# Side-chain changes in a nanobody against a DUF2442 protein

The target was a DUF2442 domain-containing protein from Bacteroidota.

Target sequence: MKFFDYKAEKVEVSEVEIRVTLVDGREAALLISDFPLLKEATSSQRKNVEVINGYALYWPELGEDLSVAGFFEKEMISNNHK

Starting nanobody, numbered sequentially: QVQLVQSGGGLVQAGGSLRLSCAASVRGFRLMAVGWYRQAPGKQRELVADIFGGDYTEYADSGKGRFTISRDNAKNTVYLQMNRLKPEDTAVYYCHALNLRDETEEAWGQGTQVTVSS

However plausible they seem, all structures and binding effects here were computed, not measured.

## R30K + F52Q + G54T + L100G

With R30K + F52Q + G54T + L100G, the modelled complex seemed far more loosely bound than with the starting design, the initial incumbent. In that design, binder Arg30 formed a salt bridge with target Asp65, while binder Phe52 and Leu100 both leaned on target Phe3. The candidate could not be placed reliably. Losing nonpolar cover for Phe3 may have hurt, but no single change could be blamed.

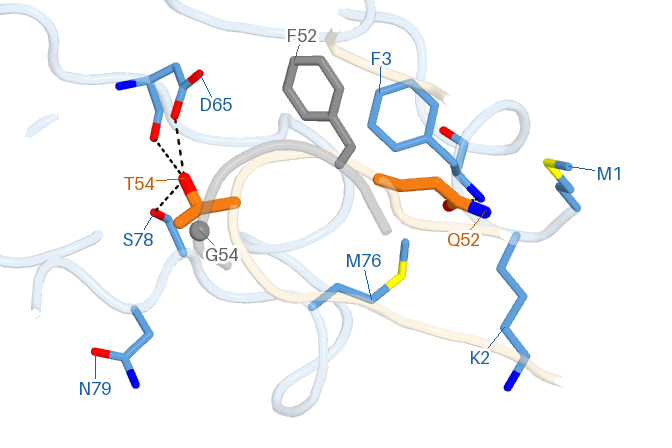
F52Q and G54T near target Phe3 and Asp65, with old side chains gray, new ones orange and target residues blue. Each close-up shows one of several predicted models, with close polar atoms joined by dashes; some don't hold up in repeat predictions, and the text doesn't count them.

## V34M + G53M + D55G + T57K

The V34M + G53M + D55G + T57K variant's affinity was estimated to be higher than the incumbent's. In the binder's CDR2, Gly53 had only grazed target Asp65, whereas methionine reached target Ile52, Ala56, Tyr58 and Asp65. Filling this partly nonpolar patch may have outweighed the loss of binder Asp55's hydrogen bonds to target Ser67. Binder Lys57 met target Asn80, and Met34 made no lasting contact. All four changes were carried forward.

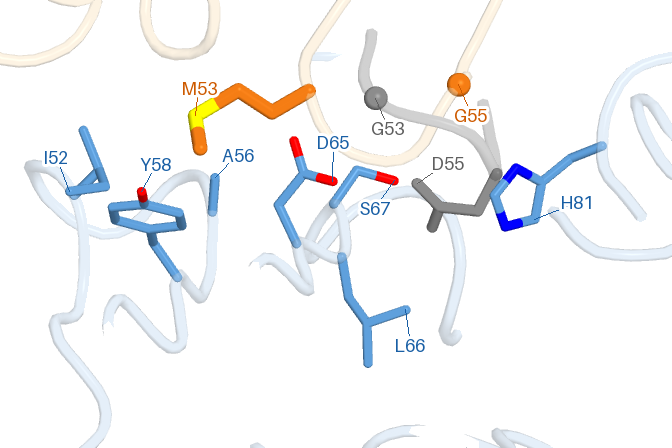
D55G and G53M beside target Ile52, Tyr58, Asp65 and Ser67.

## F52L + G54S + G55S + Y59D

The predicted outcome of F52L + G54S + G55S + Y59D for target engagement was a loss. Binder Phe52 had touched target Met1, Phe3 and Phe4; the smaller leucine kept only Phe3 of these and picked up Ser67. Binder Ser54 added a side-chain hydrogen bond to target Asp65, but binder Glu58 lost its bond to the target Phe3 backbone. A weaker hold on the target's N-terminus may have been the cause.

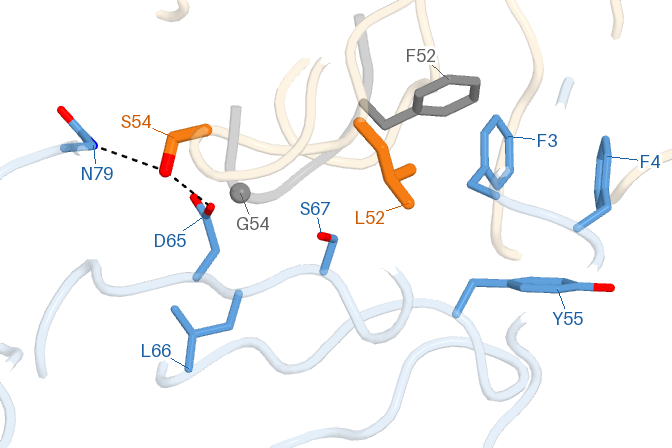
G54S and F52L with target Phe3, Phe4, Asp65 and Ser67.

## R30S + G54A + Y56F + K57T

With R30S + G54A + Y56F + K57T, the predicted complex seemed looser. Serine was too short and uncharged to reproduce the salt bridge from binder Arg30 in CDR1 to target Asp65, and the hydrogen bond to target Gly63 went too. Binder Ala54 lacked glycine's backbone bonds, while Phe56 still lay against target Phe3, Ala69 and Glu73. The lost polar contacts were the likelier cost.

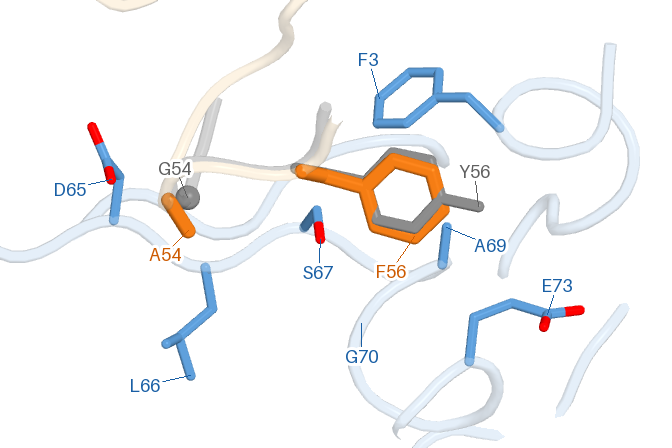
Y56F and G54A near target Phe3, Asp65, Ala69 and Glu73.

## L100A

The L100A variant's affinity was estimated to be far below the incumbent's. Binder Leu100, in CDR3, had rested against the rings of target Phe3 and Phe4. With alanine, no dependable binding arrangement emerged. This change stood alone, suggesting that the aromatic pair needed a nonpolar partner with more reach than a methyl group.

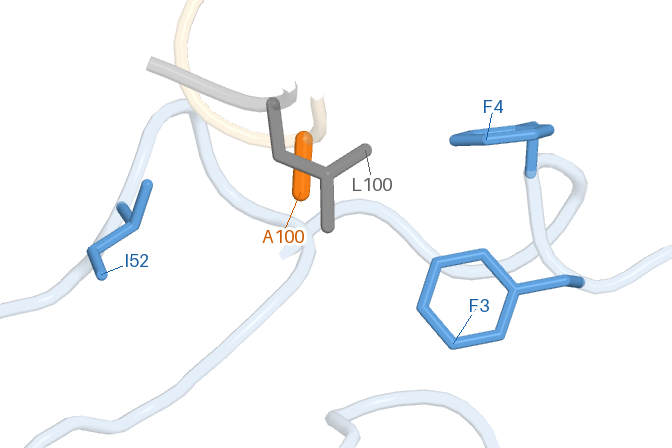
L100A beside target Phe3, Phe4 and Ile52.

## G54Y + G55A + L100G + R101K

For G54Y + G55A + L100G + R101K, the computed outcome was a large loss, and the binder's position became uncertain. Removing the binder's Leu100 side chain might have sufficed, given the alanine result. The candidate also put a bulky ring at binder position 54, where glycine's backbone had bonded to target Asp65 and His81.

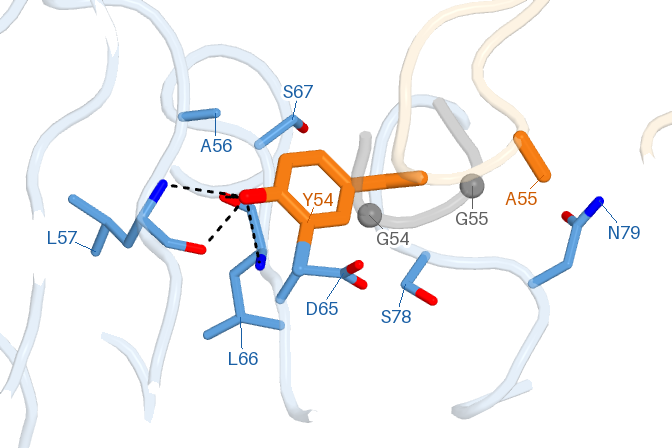
G54Y and G55A near target Asp65, Leu66 and Ser67.

## F52D + K57R + L98Y + L100W

With F52D + K57R + L98Y + L100W, the complex was predicted to be much looser, with no trustworthy placement. Binder Phe52 and Leu100 had both covered target Phe3 and Phe4. Aspartate brought charge to that oily surface, while larger rings at binder positions 98 and 100 may have crowded it.

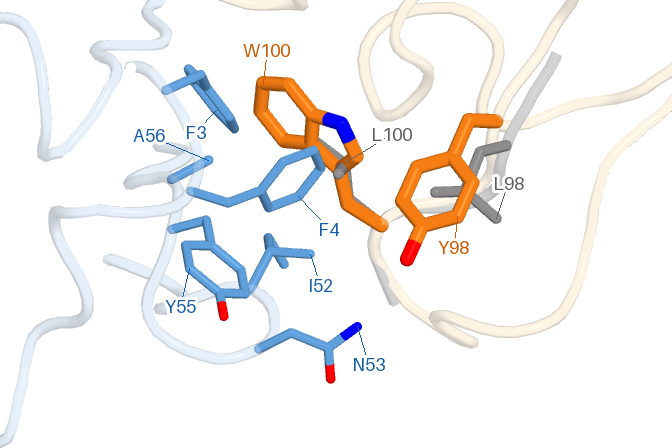
L100W and L98Y near target Phe3, Phe4 and Ile52.

## E58N

The E58N variant's estimated affinity fell below the incumbent's. Binder Glu58, in CDR2, had lain along target Met1 and Lys2 and hydrogen-bonded to the backbone of Lys2 and Phe3. Asparagine kept none of this, and binder Tyr56 lost contact with target Phe3 and Ala69. Glutamate's length and charge probably suited the exposed backbone NH groups at the start of the target's helix.

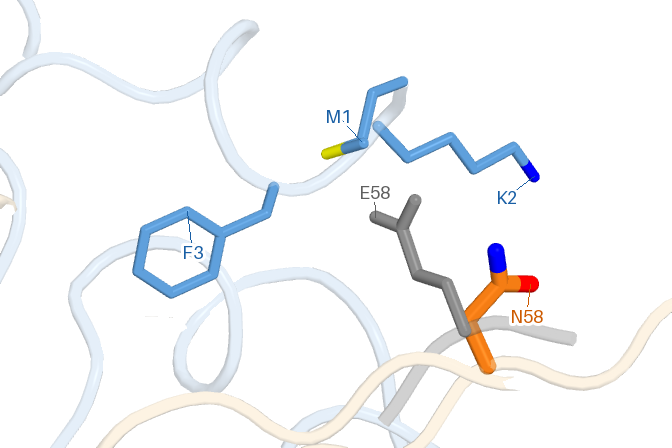
E58N beside target Met1, Lys2 and Phe3.

## G54D + Y56H + L100Y + R101W

The modelled outcome of G54D + Y56H + L100Y + R101W was a heavy loss, leaving no credible interface to inspect. Binder Tyr56 had spanned target Phe3, Ala69, Glu73 and Ile77, a surface that the smaller histidine might cover poorly. Binder Asp54 risked repelling target Asp65, and the important Leu100 was again replaced.

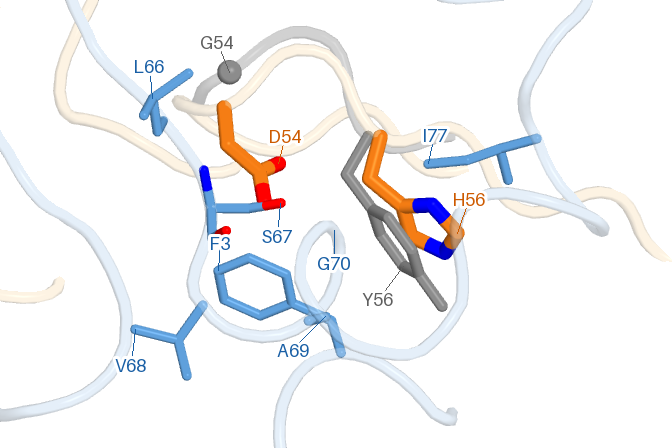
Y56H and G54D, laid onto the earlier design's pose, near target Phe3, Ser67, Ala69 and Ile77.

## R30W + E58M + R101F

With R30W + E58M + R101F, the computed complex seemed far less tightly bound, and its geometry was unresolved. Binder Arg30 and Arg101 had paired with target Asp65 and Glu50, respectively, and binder Glu58 with the target's N-terminal backbone. Hydrophobic replacements could not supply those interactions, though their separate costs remained unknown.

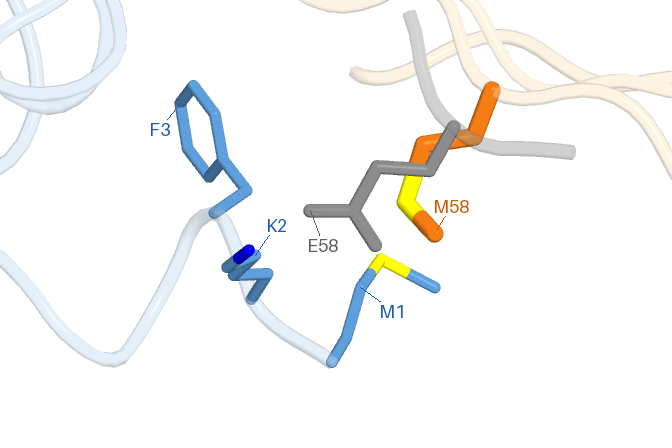
E58M next to target Met1, Lys2 and Phe3.

## K57Q

The K57Q variant's affinity was estimated to exceed the incumbent's. Binder Lys57 had touched target Asn80, whereas glutamine merely brushed target Ile77, so its own contacts did not explain the gain. Nearby, binder Met53 acquired a main-chain hydrogen bond with target Ser67, hinting that CDR2 had settled differently. The candidate became the incumbent.

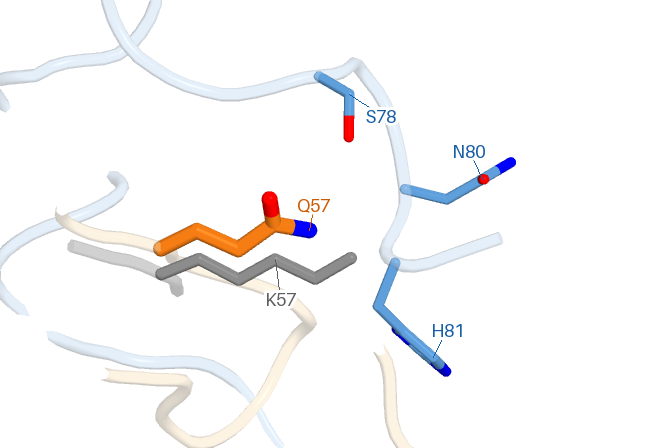
K57Q near target Ser78, Asn80 and His81.

## L100I

The predicted outcome of L100I was a loss. Isoleucine kept binder Leu100's contacts with target Phe3, Phe4 and Asn53, and even added Ile52. Elsewhere, however, binder Leu31 left target Tyr58, and binder Met53 lost its main-chain bond with target Ser67. Branching closer to the backbone may have nudged the whole binder, suggesting that shape mattered as well as hydrophobicity.

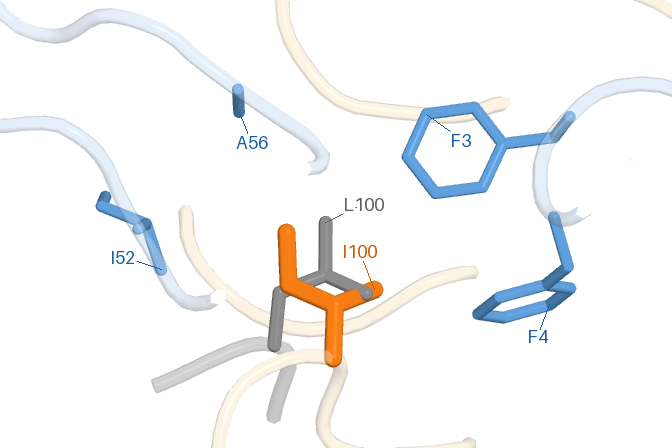
L100I among target Phe3, Phe4, Ile52 and Ala56.

## L31Y + F52S + E58L

With L31Y + F52S + E58L, the modelled complex seemed much more loosely bound. The binder shifted, and its Tyr31 met target Ile52 where leucine had met Tyr58. Binder Ser52 retained target Phe3 but lost Met1, and binder Leu58 could not make glutamate's hydrogen bonds to the target backbone. New contacts between binder Glu103 and target Tyr55 apparently did not compensate.

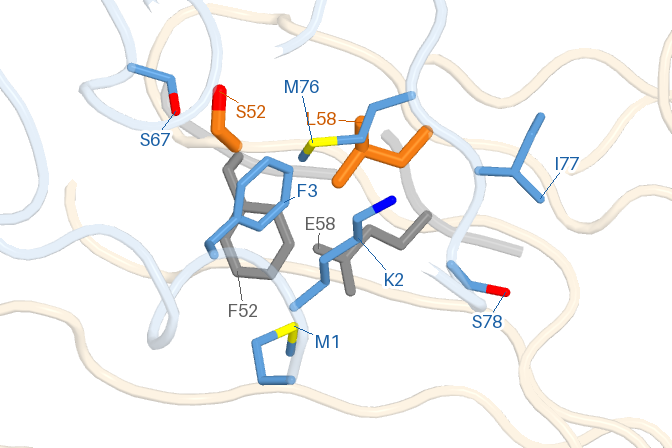
E58L and F52S near target Met1, Lys2, Phe3 and Met76.

## R30Y + L31D + M53I + G54T

The R30Y + L31D + M53I + G54T variant's estimated affinity was far lower than the incumbent's, and no reliable complex was obtained. Binder Arg30, Met53 and Gly54 had all engaged target Asp65, while binder Leu31 lay against target Tyr58. Exchanging a positive charge for a nearby negative one probably suited this acidic spot poorly, and branched residues may have strained CDR2.

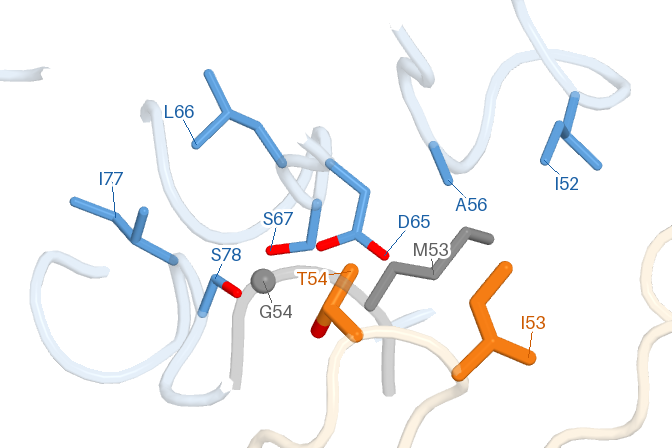
G54T and M53I near target Ala56, Asp65 and Ser67.

## R30Y + M53Y + E58W

R30Y + M53Y + E58W brought a large predicted loss of engagement, with no clear placement of the binder. Aromatic rings displaced binder Arg30's salt bridge to target Asp65 and binder Glu58's bonds to the target backbone. Tyrosine may also have fitted poorly where the flexible binder Met53 had lain against target Ala56 and Asp65.

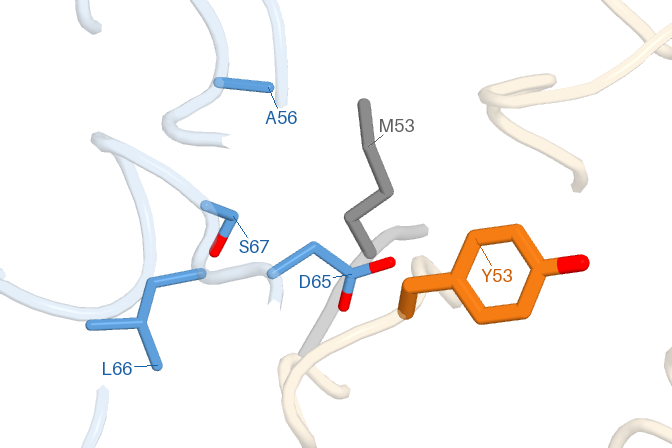
M53Y beside target Ala56, Asp65, Leu66 and Ser67.

## D50G + G55R + R101S

With D50G + G55R + R101S, the predicted complex seemed far more tightly bound. Binder Gly55 had made no lasting contact, but Arg55 hydrogen-bonded to the backbone of target Ser78 and lay against His81. Binder Asp50 had only skimmed target Met1; with glycine there, framework Leu47 reached Met1, perhaps through the freed space. Binder Ser101 gave up arginine's salt bridge to target Glu50, evidently dispensable in this combination. The changes were carried forward together, their individual shares unknown.

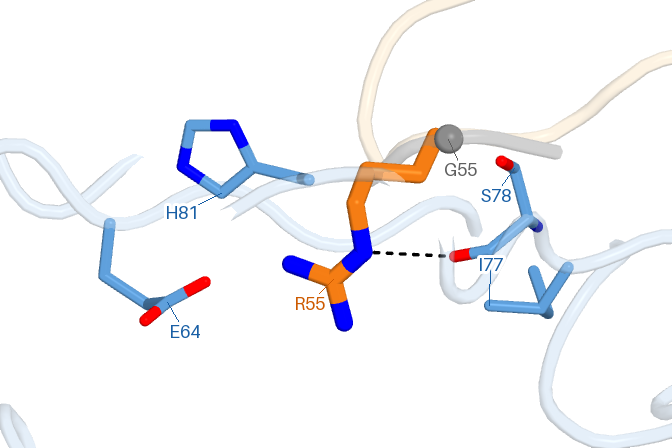
G55R near target Glu64, Ile77, Ser78 and His81.

## G28L + R55G + Q57T + D102Y

The G28L + R55G + Q57T + D102Y variant's affinity was estimated to be far lower than the incumbent's. Binder Gly55 kept the main-chain bond with target Ser78 but lost arginine's additional bond there and its contact with His81. Binder Thr57 still bonded to target Met76, and binder positions 28 and 102 stayed clear of the target. Losing arginine was a plausible cause, though it was not isolated.

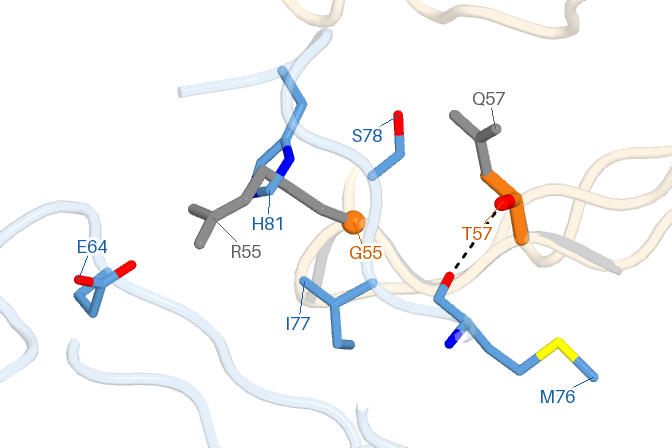
R55G and Q57T near target Met76, Ser78 and His81.

## The resulting design and what the predictions favor

The best design came from the D50G + G55R + R101S candidate. It differed from the start by V34M + D50G + G53M + D55R + T57Q + R101S, and was predicted to bind far better, through a confidently modelled interface.

Final sequence: QVQLVQSGGGLVQAGGSLRLSCAASVRGFRLMAMGWYRQAPGKQRELVAGIFMGRYQEYADSGKGRFTISRDNAKNTVYLQMNRLKPEDTAVYYCHALNLSDETEEAWGQGTQVTVSS

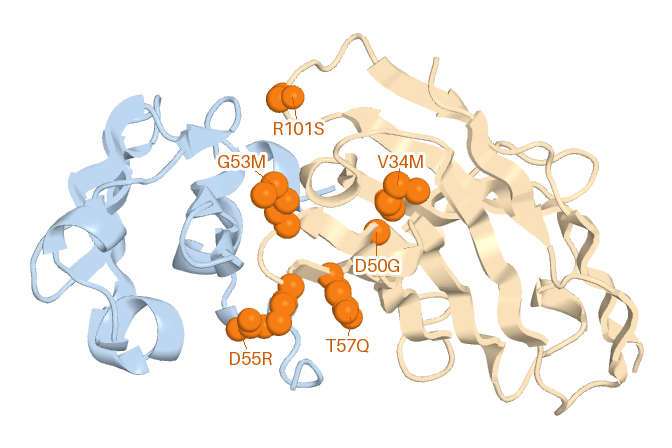
The final complex, with the target pale blue, the binder pale orange and side chains that differ from the start as orange spheres.

The predictions favored nonpolar cover for target Met1, Phe3 and Phe4, supplied by binder Phe52 and Leu100 with help from Leu47 and Leu98. Beside them, binder Glu58 bonded to the target's N-terminal backbone, and the ring of binder Tyr56 stretched from target Phe3 to Ile77. Single changes gave the firmest evidence, supporting leucine at binder position 100, glutamate at 58 and glutamine over lysine at 57.

Around target Tyr58 and Asp65, the favored binder offered a positive Arg30, a flexible, nonpolar Met53 and a small Gly54. Along the target's C-terminal stretch, from Met76 to His81, it used main-chain bonds from Arg55 and Gln57 plus arginine's long side chain. These preferences rested on combined changes and were less certain.

The predictions argued against resizing or reshaping binder Leu100, shrinking Phe52 or making it polar, adding a side chain at Gly54, and trading the charged groups of Arg30 or Glu58 for hydrophobic bulk.